# Substitutions in a nanobody against a lipocalin-like protein

The target is a lipocalin-like domain-containing protein from Lentilactobacillus.

Target sequence: MKKWKLLLGMIALSLGLVFTFNNSTNVNAASWHRGTPIALRGHWKQKTYISDGNSKTVYYNKISITQKMVEADYFGSMPDEFTHIRWRKLNHNTYLLHARRFIDGYNHKIHKLTIRRTSRNRMYLHLDGHSYLSNRHKEFIKY

Starting nanobody, numbered sequentially along its chain: EVQLVESGGGVVQPGGSLRLSCVASRISISNNVMAWYRQTPGNQRDWLATILPRGTAYYADSVKGRFTVSRDNAKNTVYLQMNSLRPEDTALYYCRDEYNNYWGQGTLVTVSS

Co-folded model of the target and the binder:
Amino acid sequence: MKKWKLLLGMIALSLGLVFTFNNSTNVNAASWHRGTPIALRGHWKQKTYISDGNSKTVYYNKISITQKMVEADYFGSMPDEFTHIRWRKLNHNTYLLHARRFIDGYNHKIHKLTIRRTSRNRMYLHLDGHSYLSNRHKEFIKY
Amino acid sequence: EVQLVESGGGVVQPGGSLRLSCVASRISISNNVMAWYRQTPGNQRDWLATILPRGTAYYADSVKGRFTVSRDNAKNTVYLQMNSLRPEDTALYYCRDEYNNYWGQGTLVTVSS
């Protein structure tokens, strides 16, 4: 009952998820689009609170989505830039973007932005499976 | 026209100190989150320090303990005190108003070995 049996169990679970995904036949690699979805383009903000002595200061994390770029301007970092974007729709309100990201130092690997629009002016972002820019999974509001 | 103007850059030996100033005009920055960045040729701007309206400061790990950000709201000014300077601190230094997205033109710091 060594580590390799646990690893095989994890692989089987991953394969099970792949089989579930294969039941969705309406989306394929031929449906990838260059750039960003038109419906998502604009300016988005997320309200956050930063400790400031015995009080809190309101700070807005901001995302700008243009034809070629997703740019995040957030507390305590340089603007985060995603370029070389291809996207497809996963369902009626969810978009998958493949992009290259600039962080401290240059990084060429492909990142996955999953964007779920909960309404015309509200969205969630996940980066590589995790809530982006906040541990609290807060929505961005279009402005 | 709103302006942020950085000054105090220059040439300094390793281990030396400089104090940068960022003076704002045509806006009040007293209620604004202000920050310092630097840029070397061919690279993105690196965040260094942020100072909140009430004076709380946050630092990048690369400068923590060596750099101190402060503000004087009466002079509409933000400062960056840089101590124990290293050759890798050589860069163009920018002040930013994080609320309004205004950038200064930058002041050059050169740390020569």

Every structure and effect on binding described here comes from computation rather than experiment.

## Step 1: N32S/R54G

Problem. In the binder's CDR2 loop, R54 lies against target D52 and S55, with a backbone hydrogen bond to D52. Binder N32 makes no consistent contact. What happens when both shrink?

Solution. The variant scores below the starting design, which remains the current lead. Its binding geometry is uncertain, but glycine may sacrifice packing and loosen the loop.

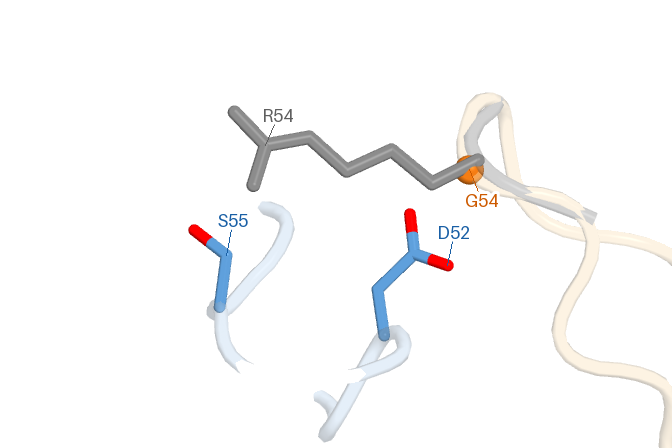
R54G overlaid on the earlier pose near target D52 and S55, with the old side chain gray, the new residue orange and the target blue. Only one of the repeated predictions is pictured each time, with dashes for its possible hydrogen bonds; a bond that most other predictions lack is treated as absent in the text.

## Step 2: R54Y/Y58L/R96Q

Problem. Binder R54 touches target D52 and S55, while R96 forms a salt bridge with target D73. Binder Y58 rests against target I50 and F75 and hydrogen-bonds to the S51 backbone. How do these replacements fare?

Solution. Predicted affinity decreases, and the variant cannot be placed reliably. Glutamine cannot form a salt bridge and leucine lacks tyrosine's ring and hydroxyl, so either could contribute.

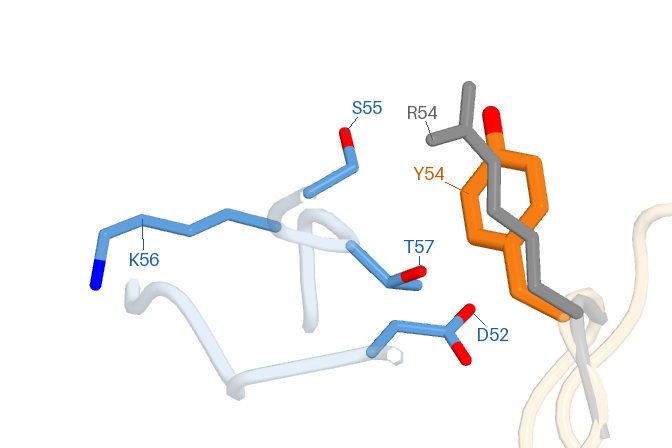
R54Y overlaid on the earlier pose near target D52, S55 and T57.

## Step 3: T50I/L52R/T56K

Problem. Binder T50 touches target F75, L52 touches target I50 and D52, and T56 hydrogen-bonds to target D52 and G53. What does adding positive charge near that aspartate do?

Solution. The predicted effect is negative, with no dependable pose. Long, charged side chains may fit poorly where leucine packs and threonine bonds at short range.

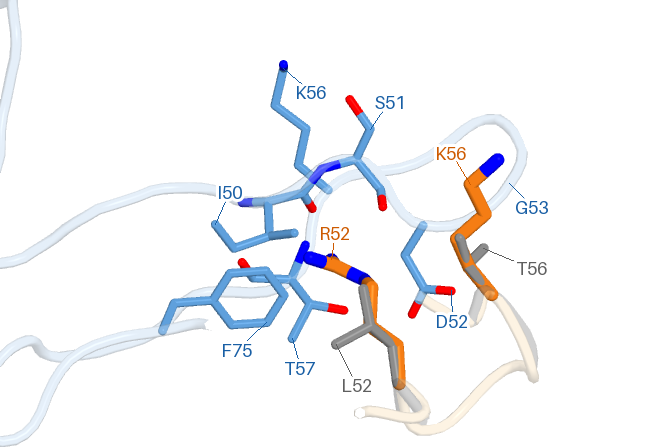
L52R/T56K overlaid on the earlier pose near target I50, D52 and G53.

## Step 4: V33Y/L52A

Problem. Binder V33 meets target Y59, and binder L52 meets target I50 and D52. What follows from enlarging one and trimming the other?

Solution. The pair is predicted to destabilize the complex. The new contacts are uncertain, though tyrosine could crowd target Y59 and alanine could leave a gap.

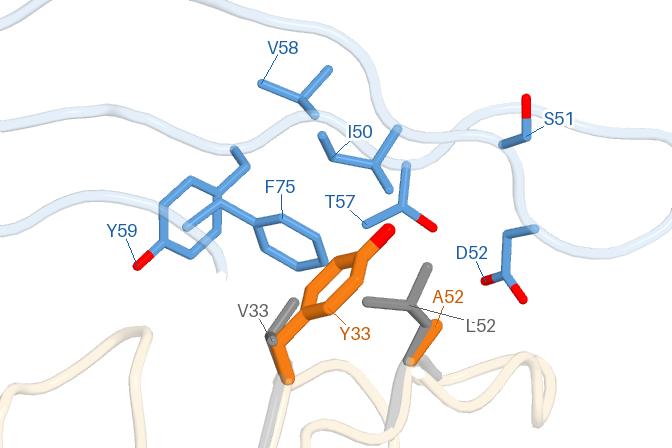
V33Y/L52A overlaid on the earlier pose near target I50, D52 and Y59.

## Step 5: I29V/N32S/N101S

Problem. Binder I29 and N32, in CDR1, have no lasting target contacts. Binder N101, in CDR3, grazes target K62 and D73. How do smaller residues compare?

Solution. Predicted affinity increases, and this variant becomes the current lead. Binder S101 hydrogen-bonds to target K62, while V29 and S32 still lack regular contacts and binder E98 loses its hydrogen bond to target Y59. Serine's hydroxyl may be well placed for the lysine, but its contribution is not isolated.

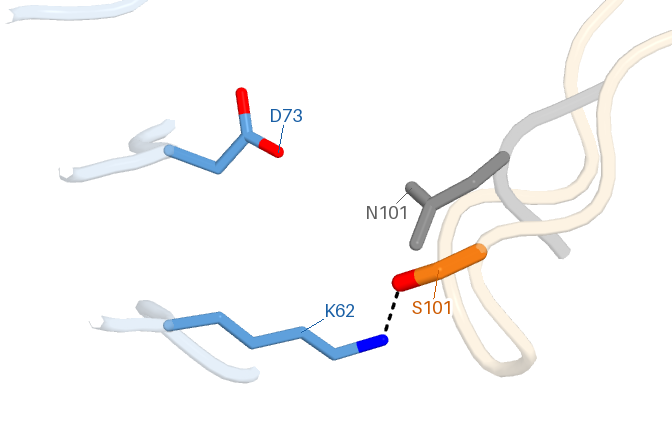
N101S beside target K62 and D73.

## Step 6: T50P/P53A/Y58N

Problem. Binder T50 touches target F75, P53 touches target T57, and Y58 engages target I50, S51 and F75. What comes of relocating a proline and removing the aromatic ring?

Solution. The variant scores far below the current lead and has no reliable pose. Proline may distort the strand entering CDR2, and asparagine probably covers less hydrophobic surface than tyrosine.

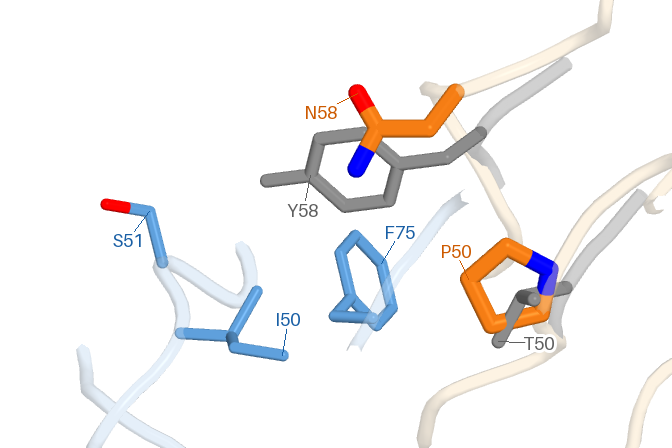
T50P/Y58N overlaid on the earlier pose near target I50, S51 and F75.

## Step 7: Y58F/Y99R

Problem. Binder Y58 hydrogen-bonds to the target backbone at S51. Binder Y99 does so at target V58, which it also lies against, and has a backbone hydrogen bond with target K62. What if both tyrosines change?

Solution. Predicted affinity decreases sharply, leaving the geometry unresolved. Phenylalanine lacks the hydroxyl, and arginine replaces a rigid ring with a flexible charge. Either might disrupt bonding to the target backbone.

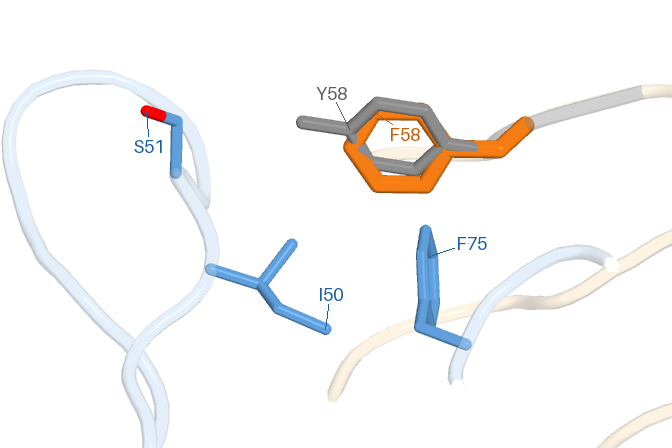
Y58F overlaid on the earlier pose near target I50, S51 and F75.

## Step 8: E98W/N100E/S101Q

Problem. Binder E98 rests against target Y59, N100 brushes target K62, and S101 hydrogen-bonds to that lysine. How does a bulkier CDR3 fare?

Solution. It scores below the current lead. Binder W98 touches target Y59 and D73, E100 has no persistent partner, and Q101 only skims target Y143. Losing the bond to target K62 may outweigh the added packing.

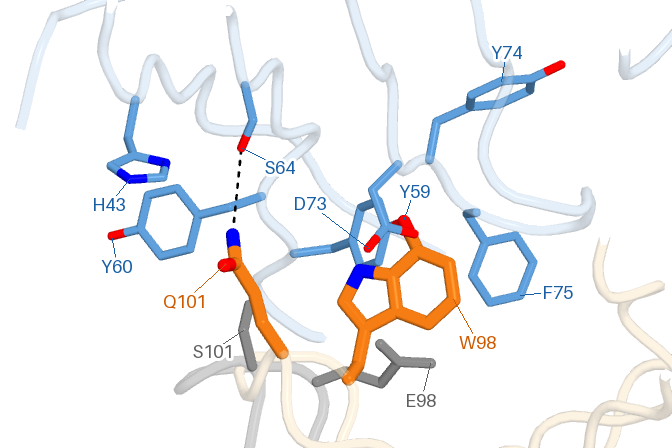
E98W/S101Q with target Y59, D73 and F75.

## Step 9: N31T/E98D

Problem. Binder N31 makes no regular contact, while binder E98 lies against target Y59. What do these conservative substitutions do?

Solution. They are predicted to stabilize the complex greatly, and both are carried into the current lead. Binder T31 still lacks a regular partner, and D98 still touches target Y59. Elsewhere, binder Y37 and W103 gain contact with target P79, and binder L52 with target F75. The shorter acid may let the surfaces settle together, but the local contacts do not explain the gain, and neither substitution is tested alone.

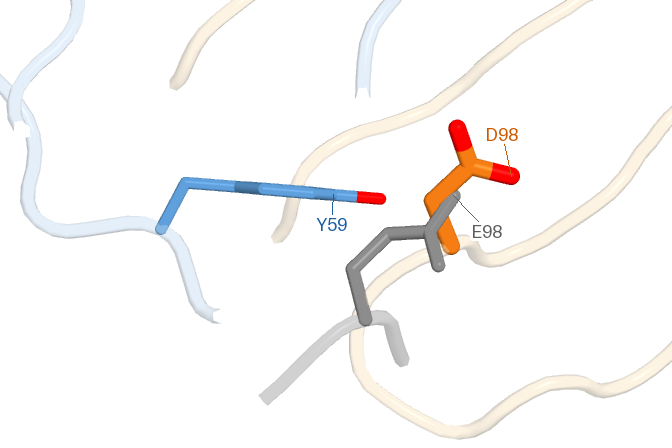
E98D beside target Y59.

## Step 10: L52H/R54E/Y58F

Problem. Binder L52 now touches target I50, D52 and F75. Binder R54 meets target D52 and S55, and Y58 bonds to target S51. What is the effect of changing all three?

Solution. The predicted effect is strongly negative, and no trustworthy pose emerges. Glutamate may repel target D52, while histidine may suit the hydrophobic patch less well than leucine.

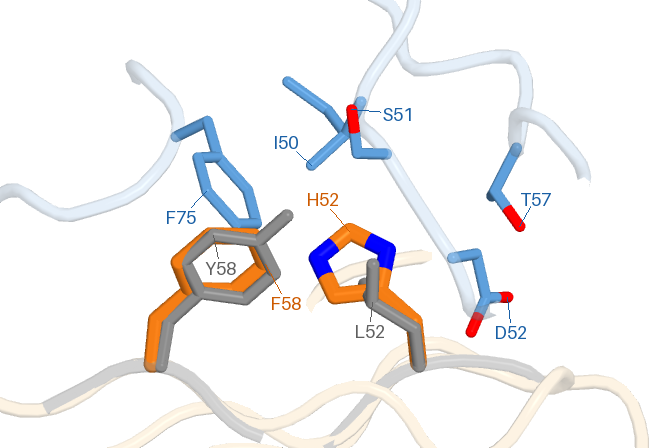
L52H/Y58F overlaid on the earlier pose near target I50, D52 and F75.

## Step 11: L52E/P53A/Y58F

Problem. Binder L52 and Y58 share target I50 and F75, while binder P53 touches target T57. How does this combination compare?

Solution. It scores far below the current lead, with uncertain contacts. Glutamate would put a negative charge against hydrophobic surface and beside target D52, and losing proline may loosen CDR2.

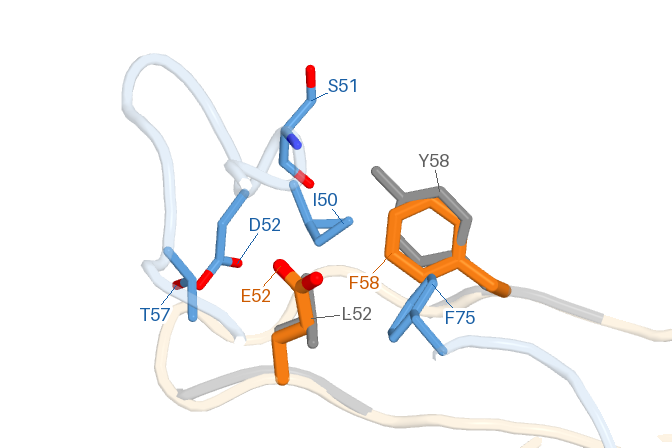
L52E/Y58F overlaid on the earlier pose near target I50, D52 and F75.

## Step 12: R54G/Y58F/D98N

Problem. Binder R54 contacts target D52 and S55, Y58 engages target I50, S51 and F75, and D98 touches target Y59. What does removing two charges and a hydroxyl do?

Solution. Predicted affinity decreases greatly, and the pose shifts. Binder G54 disengages, N98 meets target D73, and F58 touches target I50, D52 and F75 without bonding to S51. Binder L52 trades target D52 and F75 for T57, which binder P53 loses. Binder R96 gains a salt bridge to target E71 and contact with P79, apparently too little compensation. The missing hydrogen bonds may have held CDR2 in position.

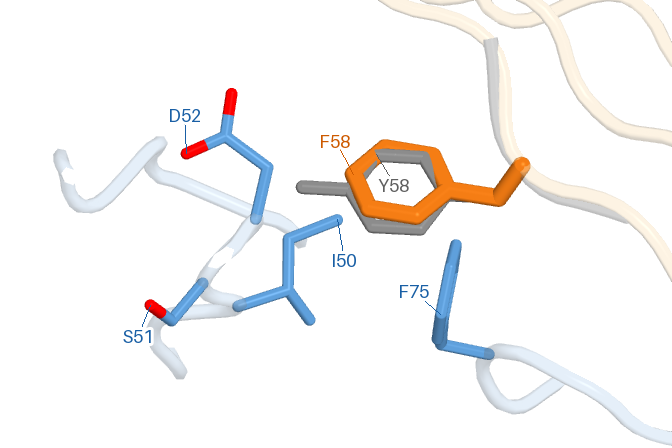
Y58F near target I50, S51, D52 and F75, with the old binder overlaid on the new pose.

## Step 13: P53K/Y58R

Problem. Binder P53 sits against target T57, and binder Y58 against target I50 and F75. What happens with basic residues here?

Solution. They are predicted to destabilize the complex severely. The binder's placement is unclear, but flexible, charged chains probably replace the rings' packing poorly.

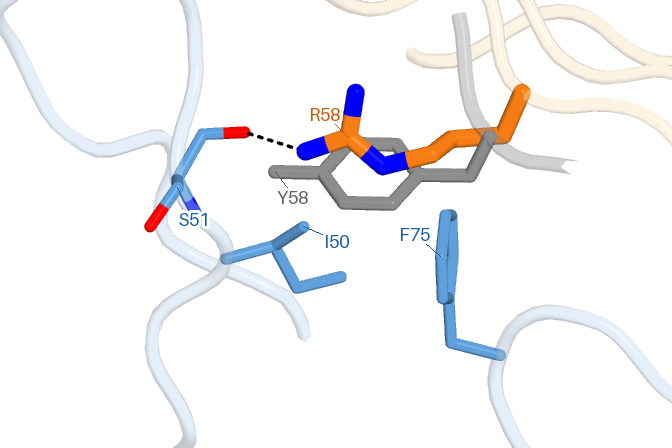
Y58R with target I50, S51 and F75.

## Step 14: T50M/R54Y/T56R

Problem. Binder T50 touches target F75, while binder R54 and T56 hydrogen-bond to target D52. How do long side chains at the threonine sites fare alongside a new tyrosine?

Solution. The variant scores far below the current lead and cannot be positioned with confidence. The extra bulk may crowd the interface and break the hydrogen bonds around target D52 and G53.

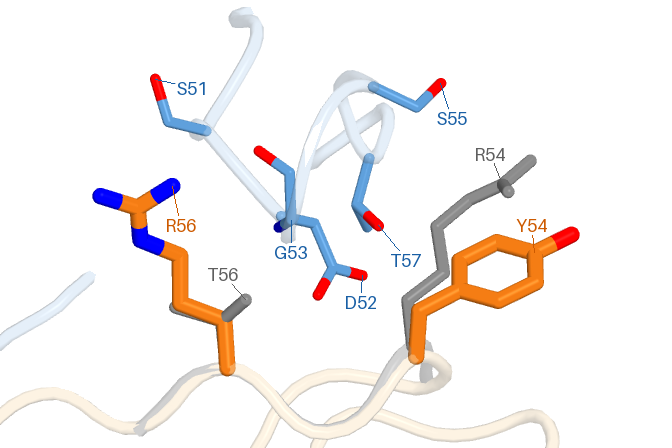
R54Y/T56R overlaid on the earlier pose near target D52, G53 and S55.

## Step 15: R54S/Y58H

Problem. Binder R54 lies along target D52 and S55, and binder Y58 spans target I50, S51 and F75. What do smaller polar residues do?

Solution. The predicted effect is strongly negative, with no well-defined pose. Serine offers less packing surface, and histidine may be too short to reach the target's S51 backbone.

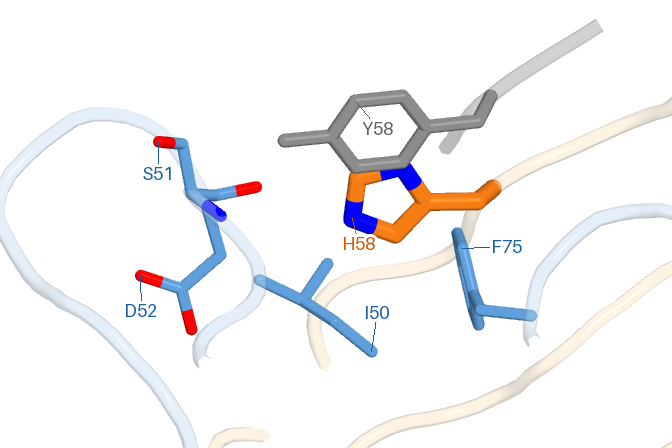
Y58H with target I50, S51, D52 and F75.

## What the predictions favor

The best design is the one from step 9. It carries I29V/N31T/N32S/E98D/N101S and scores far above the start, with moderate confidence in its modelled interface.

Final sequence: EVQLVESGGGVVQPGGSLRLSCVASRISVSTSVMAWYRQTPGNQRDWLATILPRGTAYYADSVKGRFTVSRDNAKNTVYLQMNSLRPEDTALYYCRDDYNSYWGQGTLVTVSS

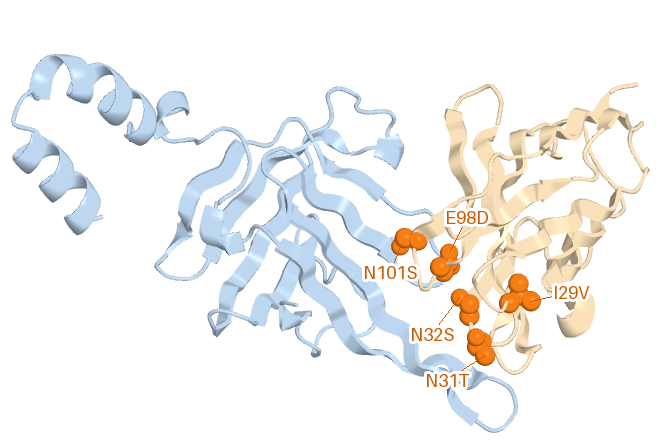
The final complex, with the target pale blue, the binder pale orange and side chains that differ from the start as orange spheres.

The predictions favor keeping the binder's original CDR2. Compact T50, hydrophobic L52 and aromatic Y58 cover the patch formed by target I50 and F75, and the tyrosine also bonds to target S51. Binder P53 meets target T57, while R54 and the short, polar T56 hold target D52. Every variant altering this loop scores lower, including all those with Y58F, although no substitution is tested alone.

In CDR3, the favored binder has a short acid at 98, which joins V33 and Y99 against target Y59, and a positive R96 opposite target D73. It keeps a small serine at 101, though the bond to target K62 is not among the final contacts. Binder framework residues Y37, R45, W47 and W103 supply large side chains against the target loop from G76 to P79.

The predictions argue against new charges on the hydrophobic patch, long basic residues at binder position 56, replacing binder R54 or Y58, and added bulk in CDR3. They favor modest substitutions in CDR1 and CDR3 around an intact CDR2.